Substitutions in a minibinder for an actinomycete sigma factor

A tryptophan, set among leucines and arginines on a largely helical surface, is the landmark of this binding site. It belongs to the target, an RNA polymerase sigma factor from Actinomycetes, whose sequence here may cover only one domain. Nothing in this document is measured: the structures and the effects on binding are all computed.

Target sequence: MTAYPAGPQAGAPGAPAGTPGAAIGAPGAPAGRERPNVQVGDADLIRRSRTDPEVFAALFDRYSGMLYRYVSRRLGPEAAEDMVGETFLVAFSRRDRYDLAHHDARPWLFGIITKLISRHHRAEAARYRALRRSPVDGPVEGPADMVAAGVTATAARPALAEALAGLPRRDLDVLLLVAWGDLAYEEVARALDIPVGTVRSRLNRARRKVRAALGDTNPMHEEE

Starting binder: MTKREELREKIVNGEISVSELDEEEQEILLEMLKEWLDNDDDDEEPTDDDRKILKFIFDPFAKDYAYSARRKIFNGDDDDD

Predicted complex (target, then binder):
């Protein structure tokens, strides 16, 4: 016979790994604990989550929207929810290794999601390669083809998107973390585990390549 | 206040979306992007307002970028660094 309410919160103390903490990525279960609060520091949440896993949900609540928007821009919305969830599963599993001297967890989370995006691209490439071995129809039309078929669009949009997609991944990651990730150069350096000088050189190279793809003709260039 | 300064303020304050830009405003936005791309001061980081502008500039290309990135993966051109 089990006592319903305030009964034993602590099960047998010797099974921590087998206990579903339910704190990671759990749908905002009302644990009766603090809801996300921007005044509580990220490092403190992570530190506390090492002994009270449910506290980690506050980090998810704080940053899942930010990460969802970033992934939606990089991969499209179809992959974004699962990728954000996986990011927080990885983050939770690594919470004991987080350097608590870093009060802002954003670079850490962006580092994780950047690696997961890379893994996703490799998995997609392998899947497409397998499909090409089968006798299947040619590639379907994409948005750029639909635009060329008569949908009004600015002339610069397809060139910019193609330039970004053509960047080496290392340069692209830096550019997009600055543009969409809202990270300072030192934060990008931490996210990618590279020197800040490398961040600057990759960004500079990325900017030059994108600029060249946009061309040098601008009708507004000659105006007063 | 110039048209450029007006547009910048609207973007920073969240008072305009990309779909509301007329042709002149679209050209102004493209010039802002080109100026950022041409900046060769490696140490100069964007301000918070500059970051709002960059996000506004790059957001309309997200769908086209995601499609183009997938097509490069599909064609086998996507090498790891």
């Amino acid at each position: 016979m089990t006592a319903y309410p305030a009964g034993p919160q602590a099960g047998a103390p010797g099974a921590p790994a087998g206990t579903p903490g339910a704190a990671i990525g759990a749908p905002g279960a009302p644990a009766g604990r603090e809801r996300p609060n921007v005044q509580v520091g990220d490092a403190d949440l992570i530190r506390r989550s090492r002994t009270d896993p449910e506290v980690f949900a506050a980090l998810f609540d704080r940053y899942s929207g930010m990460l969802y928007r970033y992934v939606s821009r990089r991969l499209g919305p179809e992959a974004a929810e699962d990728m954000v969830g996986e990011t927080f599963l990885v983050a939770f599993s690594r919470r004991d290794r987080y350097d608590l001297a870093h009060h802002d967890a954003r670079p850490w989370l962006f580092g994780i999601i950047t690696k997961l995006i890379s893994r996703h691209h490799r998995a997609e490439a392998a899947r497409y390669r397998a499909l090409r071995r089968s006798p299947v129809d040619g590639p379907v039309e994409g948005p750029a083809d639909m635009v060329a078929a008569g949908v009004t669009a600015t002339a610069a949009r397809p060139a910019l998107a193609e330039a970004l997609a053509g960047l080496p991944r290392r340069d692209l990651d830096v550019l997009l973390l600055v543009a969409w990730g809202d990270l300072a150069y030192e934060e990008v350096a931490r996210a990618l585990d590279i020197p800040v000088g490398t961040v600057r050189s990759r960004l500079n190279r990325a900017r030059r390549k994108v600029r060249a793809a946009l061309g040098d003709t601008n009708p507004m260039h000659e105006e007063e | 206040m110039t048209k450029r300064e007006e547009l910048r303020e609207k973007i920073v304050n969240g008072e305009i979306s990309v779909s509301e830009l007329d042709e002149e405003e679209q050209e102004i936005l493209l010039e802002m992007l080109k100026e950022w791309l041409d900046n060769d001061d490696d140490d100069e980081e964007p301000t918070d307002d500059d970051r709002k502008i960059l996000k506004f500039i790059f957001d309309p290309f997200a769908k086209d970028y995601a499609y183009s990135a997938r097509r490069k993966i599909f064609n086998g051109d996507d090498d790891d660094d």

Each step makes a substitution in the running best, which is initially the starting binder.

1. Q: What does E31->S do to target engagement? A: Probably nothing; the prediction is about the same. Position 31 lies in the binder's second helix, and neither glutamate nor serine keeps up a contact with the target. Removing the charge appears to disturb little, and the starting binder remains the running best.

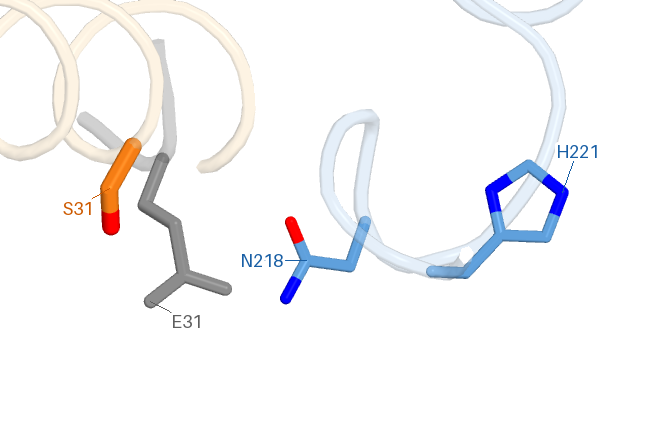
E31->S near target N218 and H221, with the old side chain in gray, the new one in orange and target residues in blue. These views use one predicted model apiece and draw its polar contacts as dashes; the description keeps to bonds found in a majority of the models.

2. Q: Were the binder to carry E45->R, how would it fare against the running best? A: Far worse, by prediction. Binder E45, in the loop between the second and third helices, rests against target A184 and Y185 and hydrogen-bonds to the Y185 backbone. Arginine keeps A184 and forms a salt bridge with target E187, but leaves Y185 and approaches the positive target R106. Binder P46 also loses Y185, and binder R51 loses its hydrogen bonds to the backbone of target V178 and L183. A positive charge here plausibly unsettles the whole stretch. E45 stays.

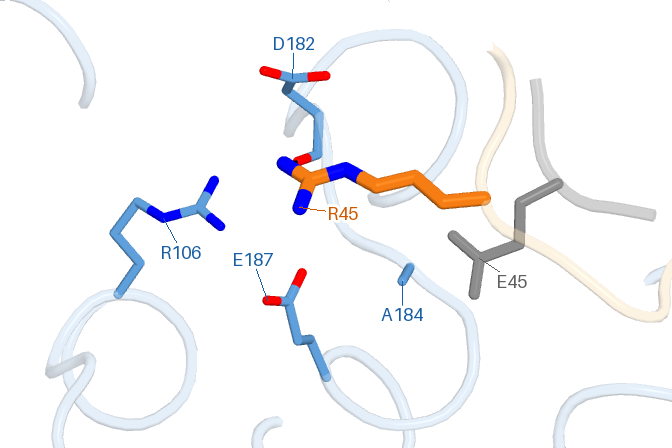
E45->R with target R106, D182, A184 and E187, the old binder overlaid on the new pose.

3. Q: Does D78->W make this a better binder? A: Yes, it is predicted to. In the binder's acidic tail, D78 forms a salt bridge with target R169. Tryptophan gives that up and settles against target H121, A165, R169 and L172. Covering this partly nonpolar patch with a broad ring seems to outweigh both the lost bridge and the loss of links from binder P60 and D64 to target R157. W78 enters the running best.

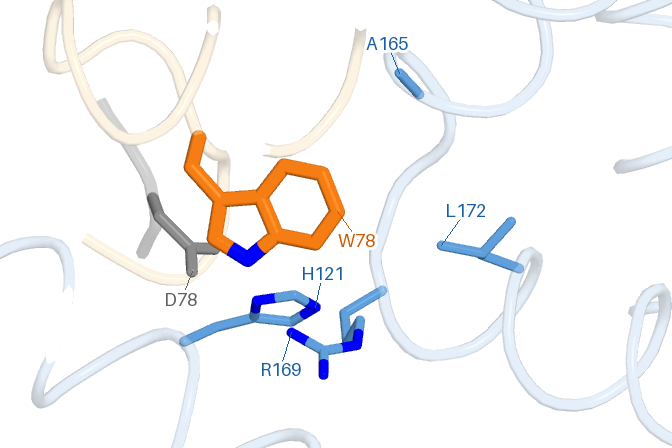
D78->W with target H121, A165, R169 and L172.

4. Q: Is E45->Q worth making? A: Not for binding, where no change is expected. Glutamine has nearly the shape of glutamate and preserves the loop's contacts with target A184 and Y185, including the hydrogen bond to the backbone. The negative charge therefore looks dispensable. The substitution is not kept.

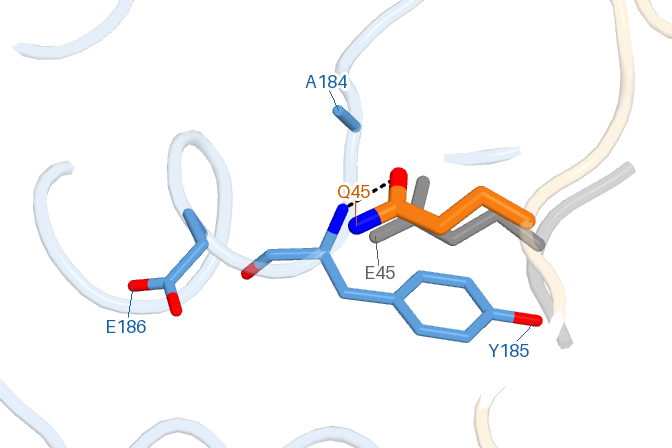
E45->Q with target A184, Y185 and E186.

5. Q: True or false: E45->M would cost the binder some of its binding. A: False; binding is predicted to hold about level. Methionine still leans on target Y185, but loses target A184 and the hydrogen bond. That bond seems optional too, although binder R51 replacing K55 as the salt-bridge partner of target D182 complicates the comparison. The running best is unchanged.

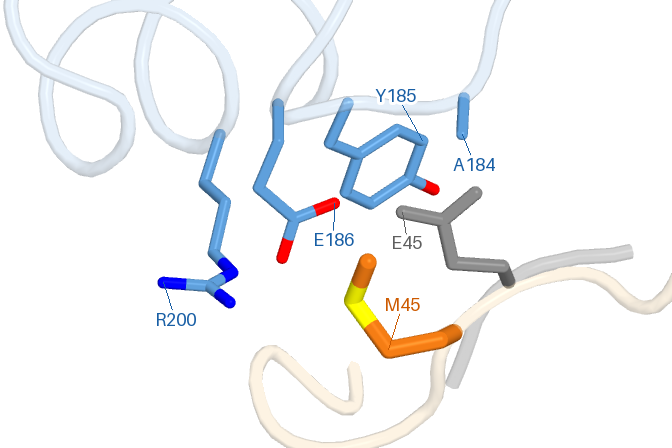
E45->M with target A184, Y185, E186 and R200.

6. Q: Is E45->Y likely to be harmful to binding? A: No, likely neutral. Tyrosine leaves target A184 and Y185 and only grazes target E186. Since this loop position tolerates three different neutral residues, the result in step 2 probably reflects arginine's charge and the wider disruption more than the loss of glutamate's own contacts. E45 is retained.

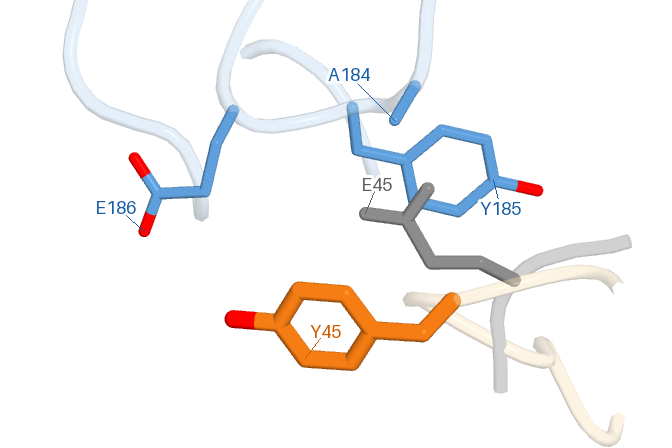
E45->Y with target A184, Y185 and E186.

7. Q: What consequence does W36->K have for target engagement? A: Probably weaker engagement. From the binder's second helix, W36 lies against target L175, L203 and R207. Lysine loses both leucines and merely brushes R207. A slender, charged side chain is presumably a poor cover for this greasy surface, and restored links from binder P60 and D64 to target R157 do not make up for it. W36 stays.

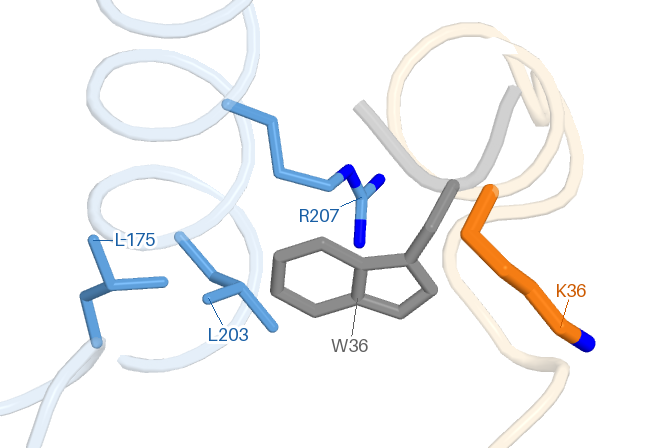
W36->K with target L175, L203 and R207.

8. Q: With D38->E, how would the binder compare with the running best? A: Likely on par. At the end of the binder's second helix, D38 touches target R211 and forms a salt bridge with it. The longer glutamate keeps the touch but loses the bridge. Either the bridge is worth little, or gains elsewhere, such as binder D59 hydrogen-bonding to target W180, offset it. The substitution is dropped.

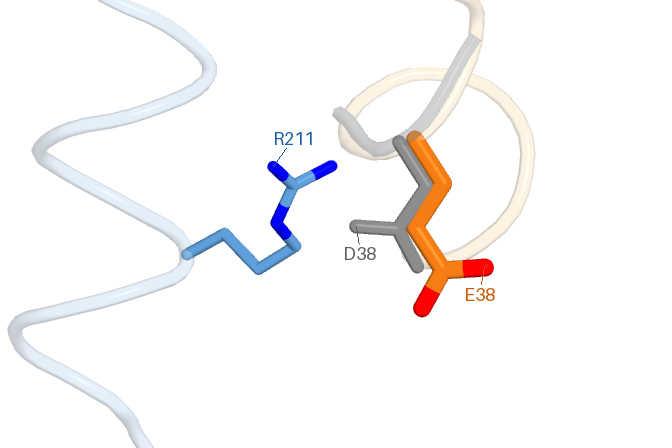
D38->E with target R211.

9. Q: Does W36->D improve the binder? A: No, it is predicted to bind worse. Aspartate could in principle pair with target R207, but it hardly reaches that residue, and the ring's contacts with target L175 and L203 vanish. With either charge faring worse at this helical position, the likely common cause is the loss of a large nonpolar surface. The running best keeps W36.

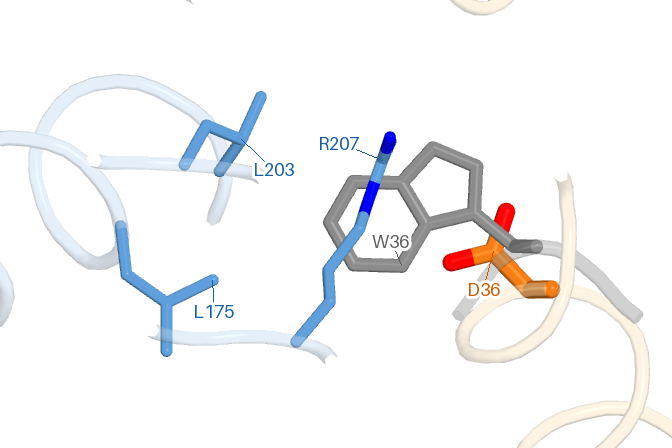
W36->D with target L175, L203 and R207.

10. Q: Would F74->L be worth making? A: Not for binding; no change is expected. Late in the binder's third helix, F74 lies against target Y128, G142 and P143. Leucine keeps Y128 and exchanges the others for target E124 and V140, while the binder moves on the target and its I73 loses contact with E124 and Y128. This edge of the interface seems to accept more than one arrangement. F74 remains.

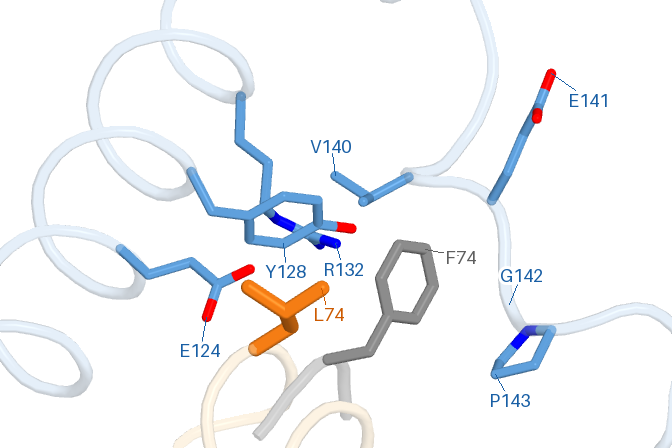
F74->L with target E124, Y128, R132 and V140 through P143.

11. Q: True or false: K63->P would weaken binding. A: False; predicted binding is about the same. Binder K63, in the third helix, only skims target M1 and G150, and proline makes no lasting contact. The binder does sit differently, with its F61 leaving target L160, its A62 leaving target W180 and its L54 gaining target A179. Proline often strains a helix, and the contacts do not explain why no cost appears. It is not carried forward.

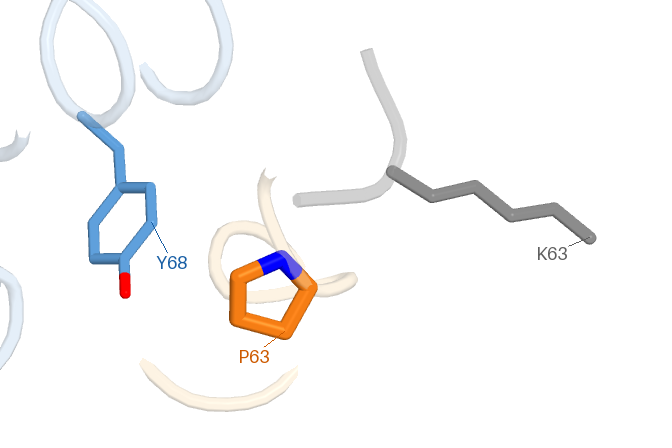
K63->P near target Y68, the old binder overlaid on the new pose.

12. Q: Is R51->H likely to harm binding? A: No, it is likely beneficial. Early in the binder's third helix, R51 hydrogen-bonds to the backbone of target V178 and L183. Histidine keeps the bond to V178 and fits against target V178, D182 and L183. Further along, binder F58 gains target L175, D59 hydrogen-bonds to target W180, and F61 reaches target M220. A compact ring that can both hydrogen-bond and nestle may suit this corner better than a long, flexible arginine. H51 joins W78 in the running best.

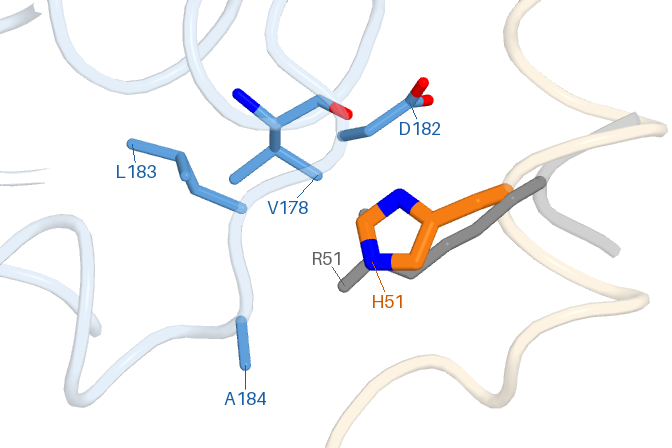
R51->H with target V178, D182, L183 and A184.

13. Q: How does F58->L affect target engagement? A: It probably weakens it. Binder F58 projects from the third helix into a hydrophobic pocket formed by target L160, L164, L175, A179 and W180. Leucine touches only W180. It is still nonpolar, so the likely shortfall is size and shape: it leaves much of the pocket unfilled. F58 stays.

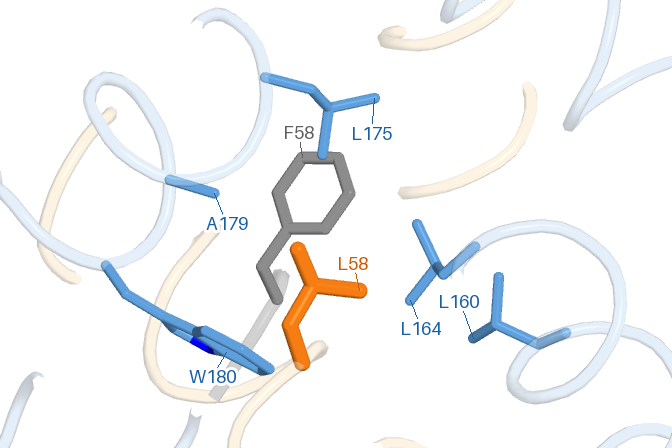
F58->L with target L160, L164, L175, A179 and W180.

14. Q: Were the binder to carry A69->I, where would it stand against the running best? A: Likely level with it. In the binder's third helix, A69 makes only glancing contact with target A165, whereas isoleucine presses against both A165 and target H121. Binder W78 already covers these residues, which may be why extra bulk adds nothing evident. A69 is retained.

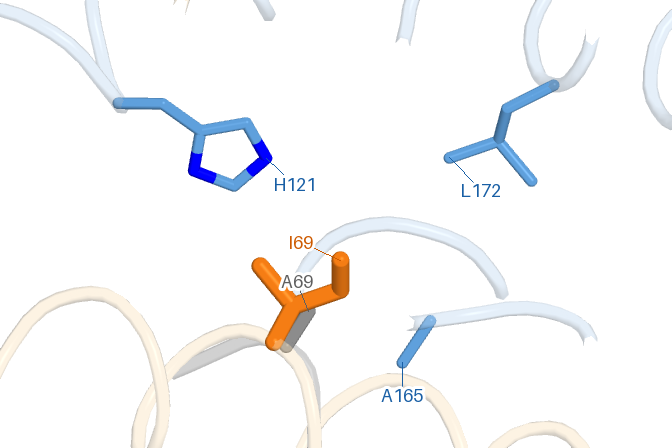
A69->I with target H121, A165 and L172.

15. Q: Does P60->F make for a better binder? A: Yes, according to the prediction. In the running best, P60 of the third helix has no persistent contact with the target. Phenylalanine lies against target R157 and hydrogen-bonds to it through the binder's backbone, while binder E27 gains target T152 and A153. Proline makes that backbone bond in steps 6 and 7 without an overall gain, so the ring's contact with arginine, the new E27 contacts or a more regular helix are likelier explanations. F60 enters the running best.

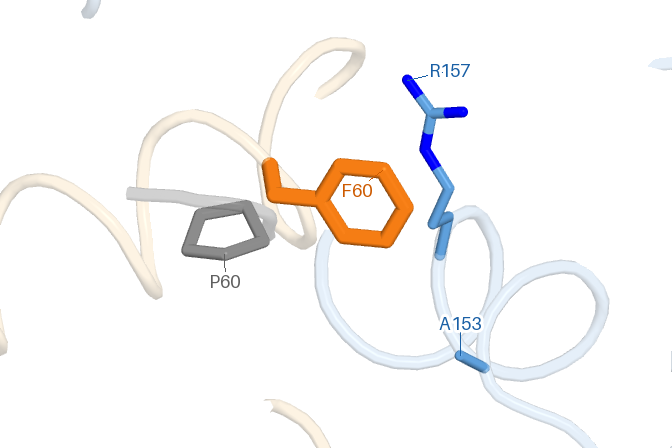
P60->F with target A153 and R157.

16. Q: Is there anything to gain from D64->N? A: Not in binding, which is expected to stay about the same. Binder D64, in the third helix, is by now only in marginal contact with target A161. Asparagine just grazes A161 and target E141. With no salt bridge to lose here, removing the charge seems immaterial. The substitution is not kept.

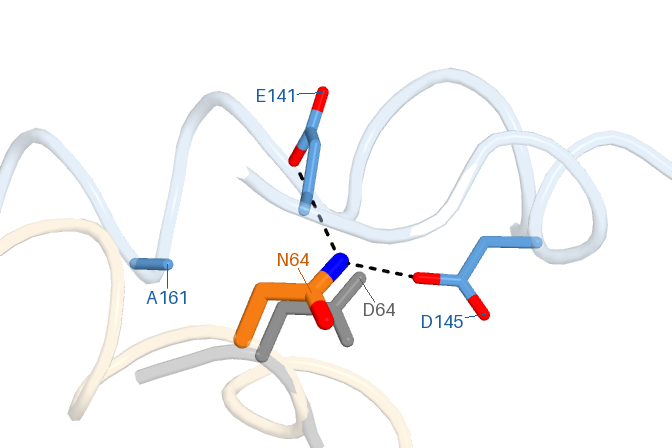
D64->N with target E141, D145 and A161.

17. Q: True or false: F74->E would cost the binder some binding. A: False; binding is predicted to be retained. In this running best, F74 of the third helix scarcely meets target Y128. Glutamate rests against that tyrosine and hydrogen-bonds to it, without evident benefit. As leucine is also tolerated, the position probably contributes little. F74 stays.

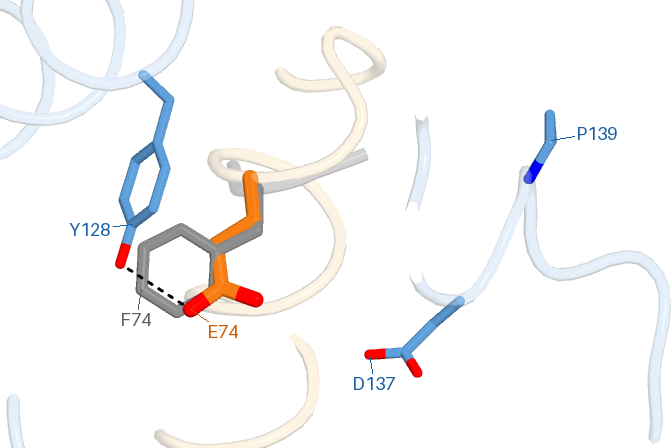
F74->E with target Y128, D137 and P139.

The overall best is the design from step 15, carrying R51->H + P60->F + D78->W. It is predicted to bind far better than the starting binder, with a confidently modelled interface.

Final binder: MTKREELREKIVNGEISVSELDEEEQEILLEMLKEWLDNDDDDEEPTDDDHKILKFIFDFFAKDYAYSARRKIFNGDWDDD

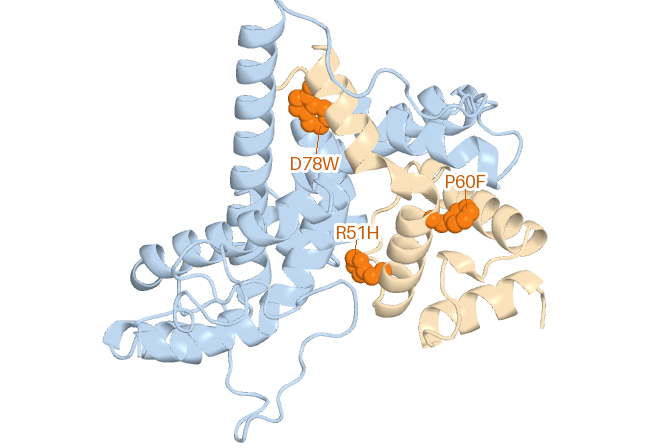
The whole final complex, with the target in pale blue, the binder in pale orange and side chains that differ from the start as orange spheres.

For this target, the predictions favor large aromatic side chains on its nonpolar patches. Binder F58 fills the pocket beside target W180, and binder W36 covers target L175 and L203. Binder Y65 also lies against target L164, L172, L176 and W180, though no step tests it. Around this core, the predictions favor tryptophan at binder position 78 against target H121, A165 and L172, phenylalanine at 60 against target R157, and histidine at 51 beside target V178, D182 and L183.

Binder positions 31, 38, 63, 64, 69 and 74 tolerate the substitutions tried, and position 45 accepts glutamate or any of the neutral residues tested. An added contact or hydrogen bond at the margins need not improve predicted binding. The predictions argue against shrinking binder F58 to leucine, replacing binder W36 with a charged residue of either sign, and putting arginine at binder position 45.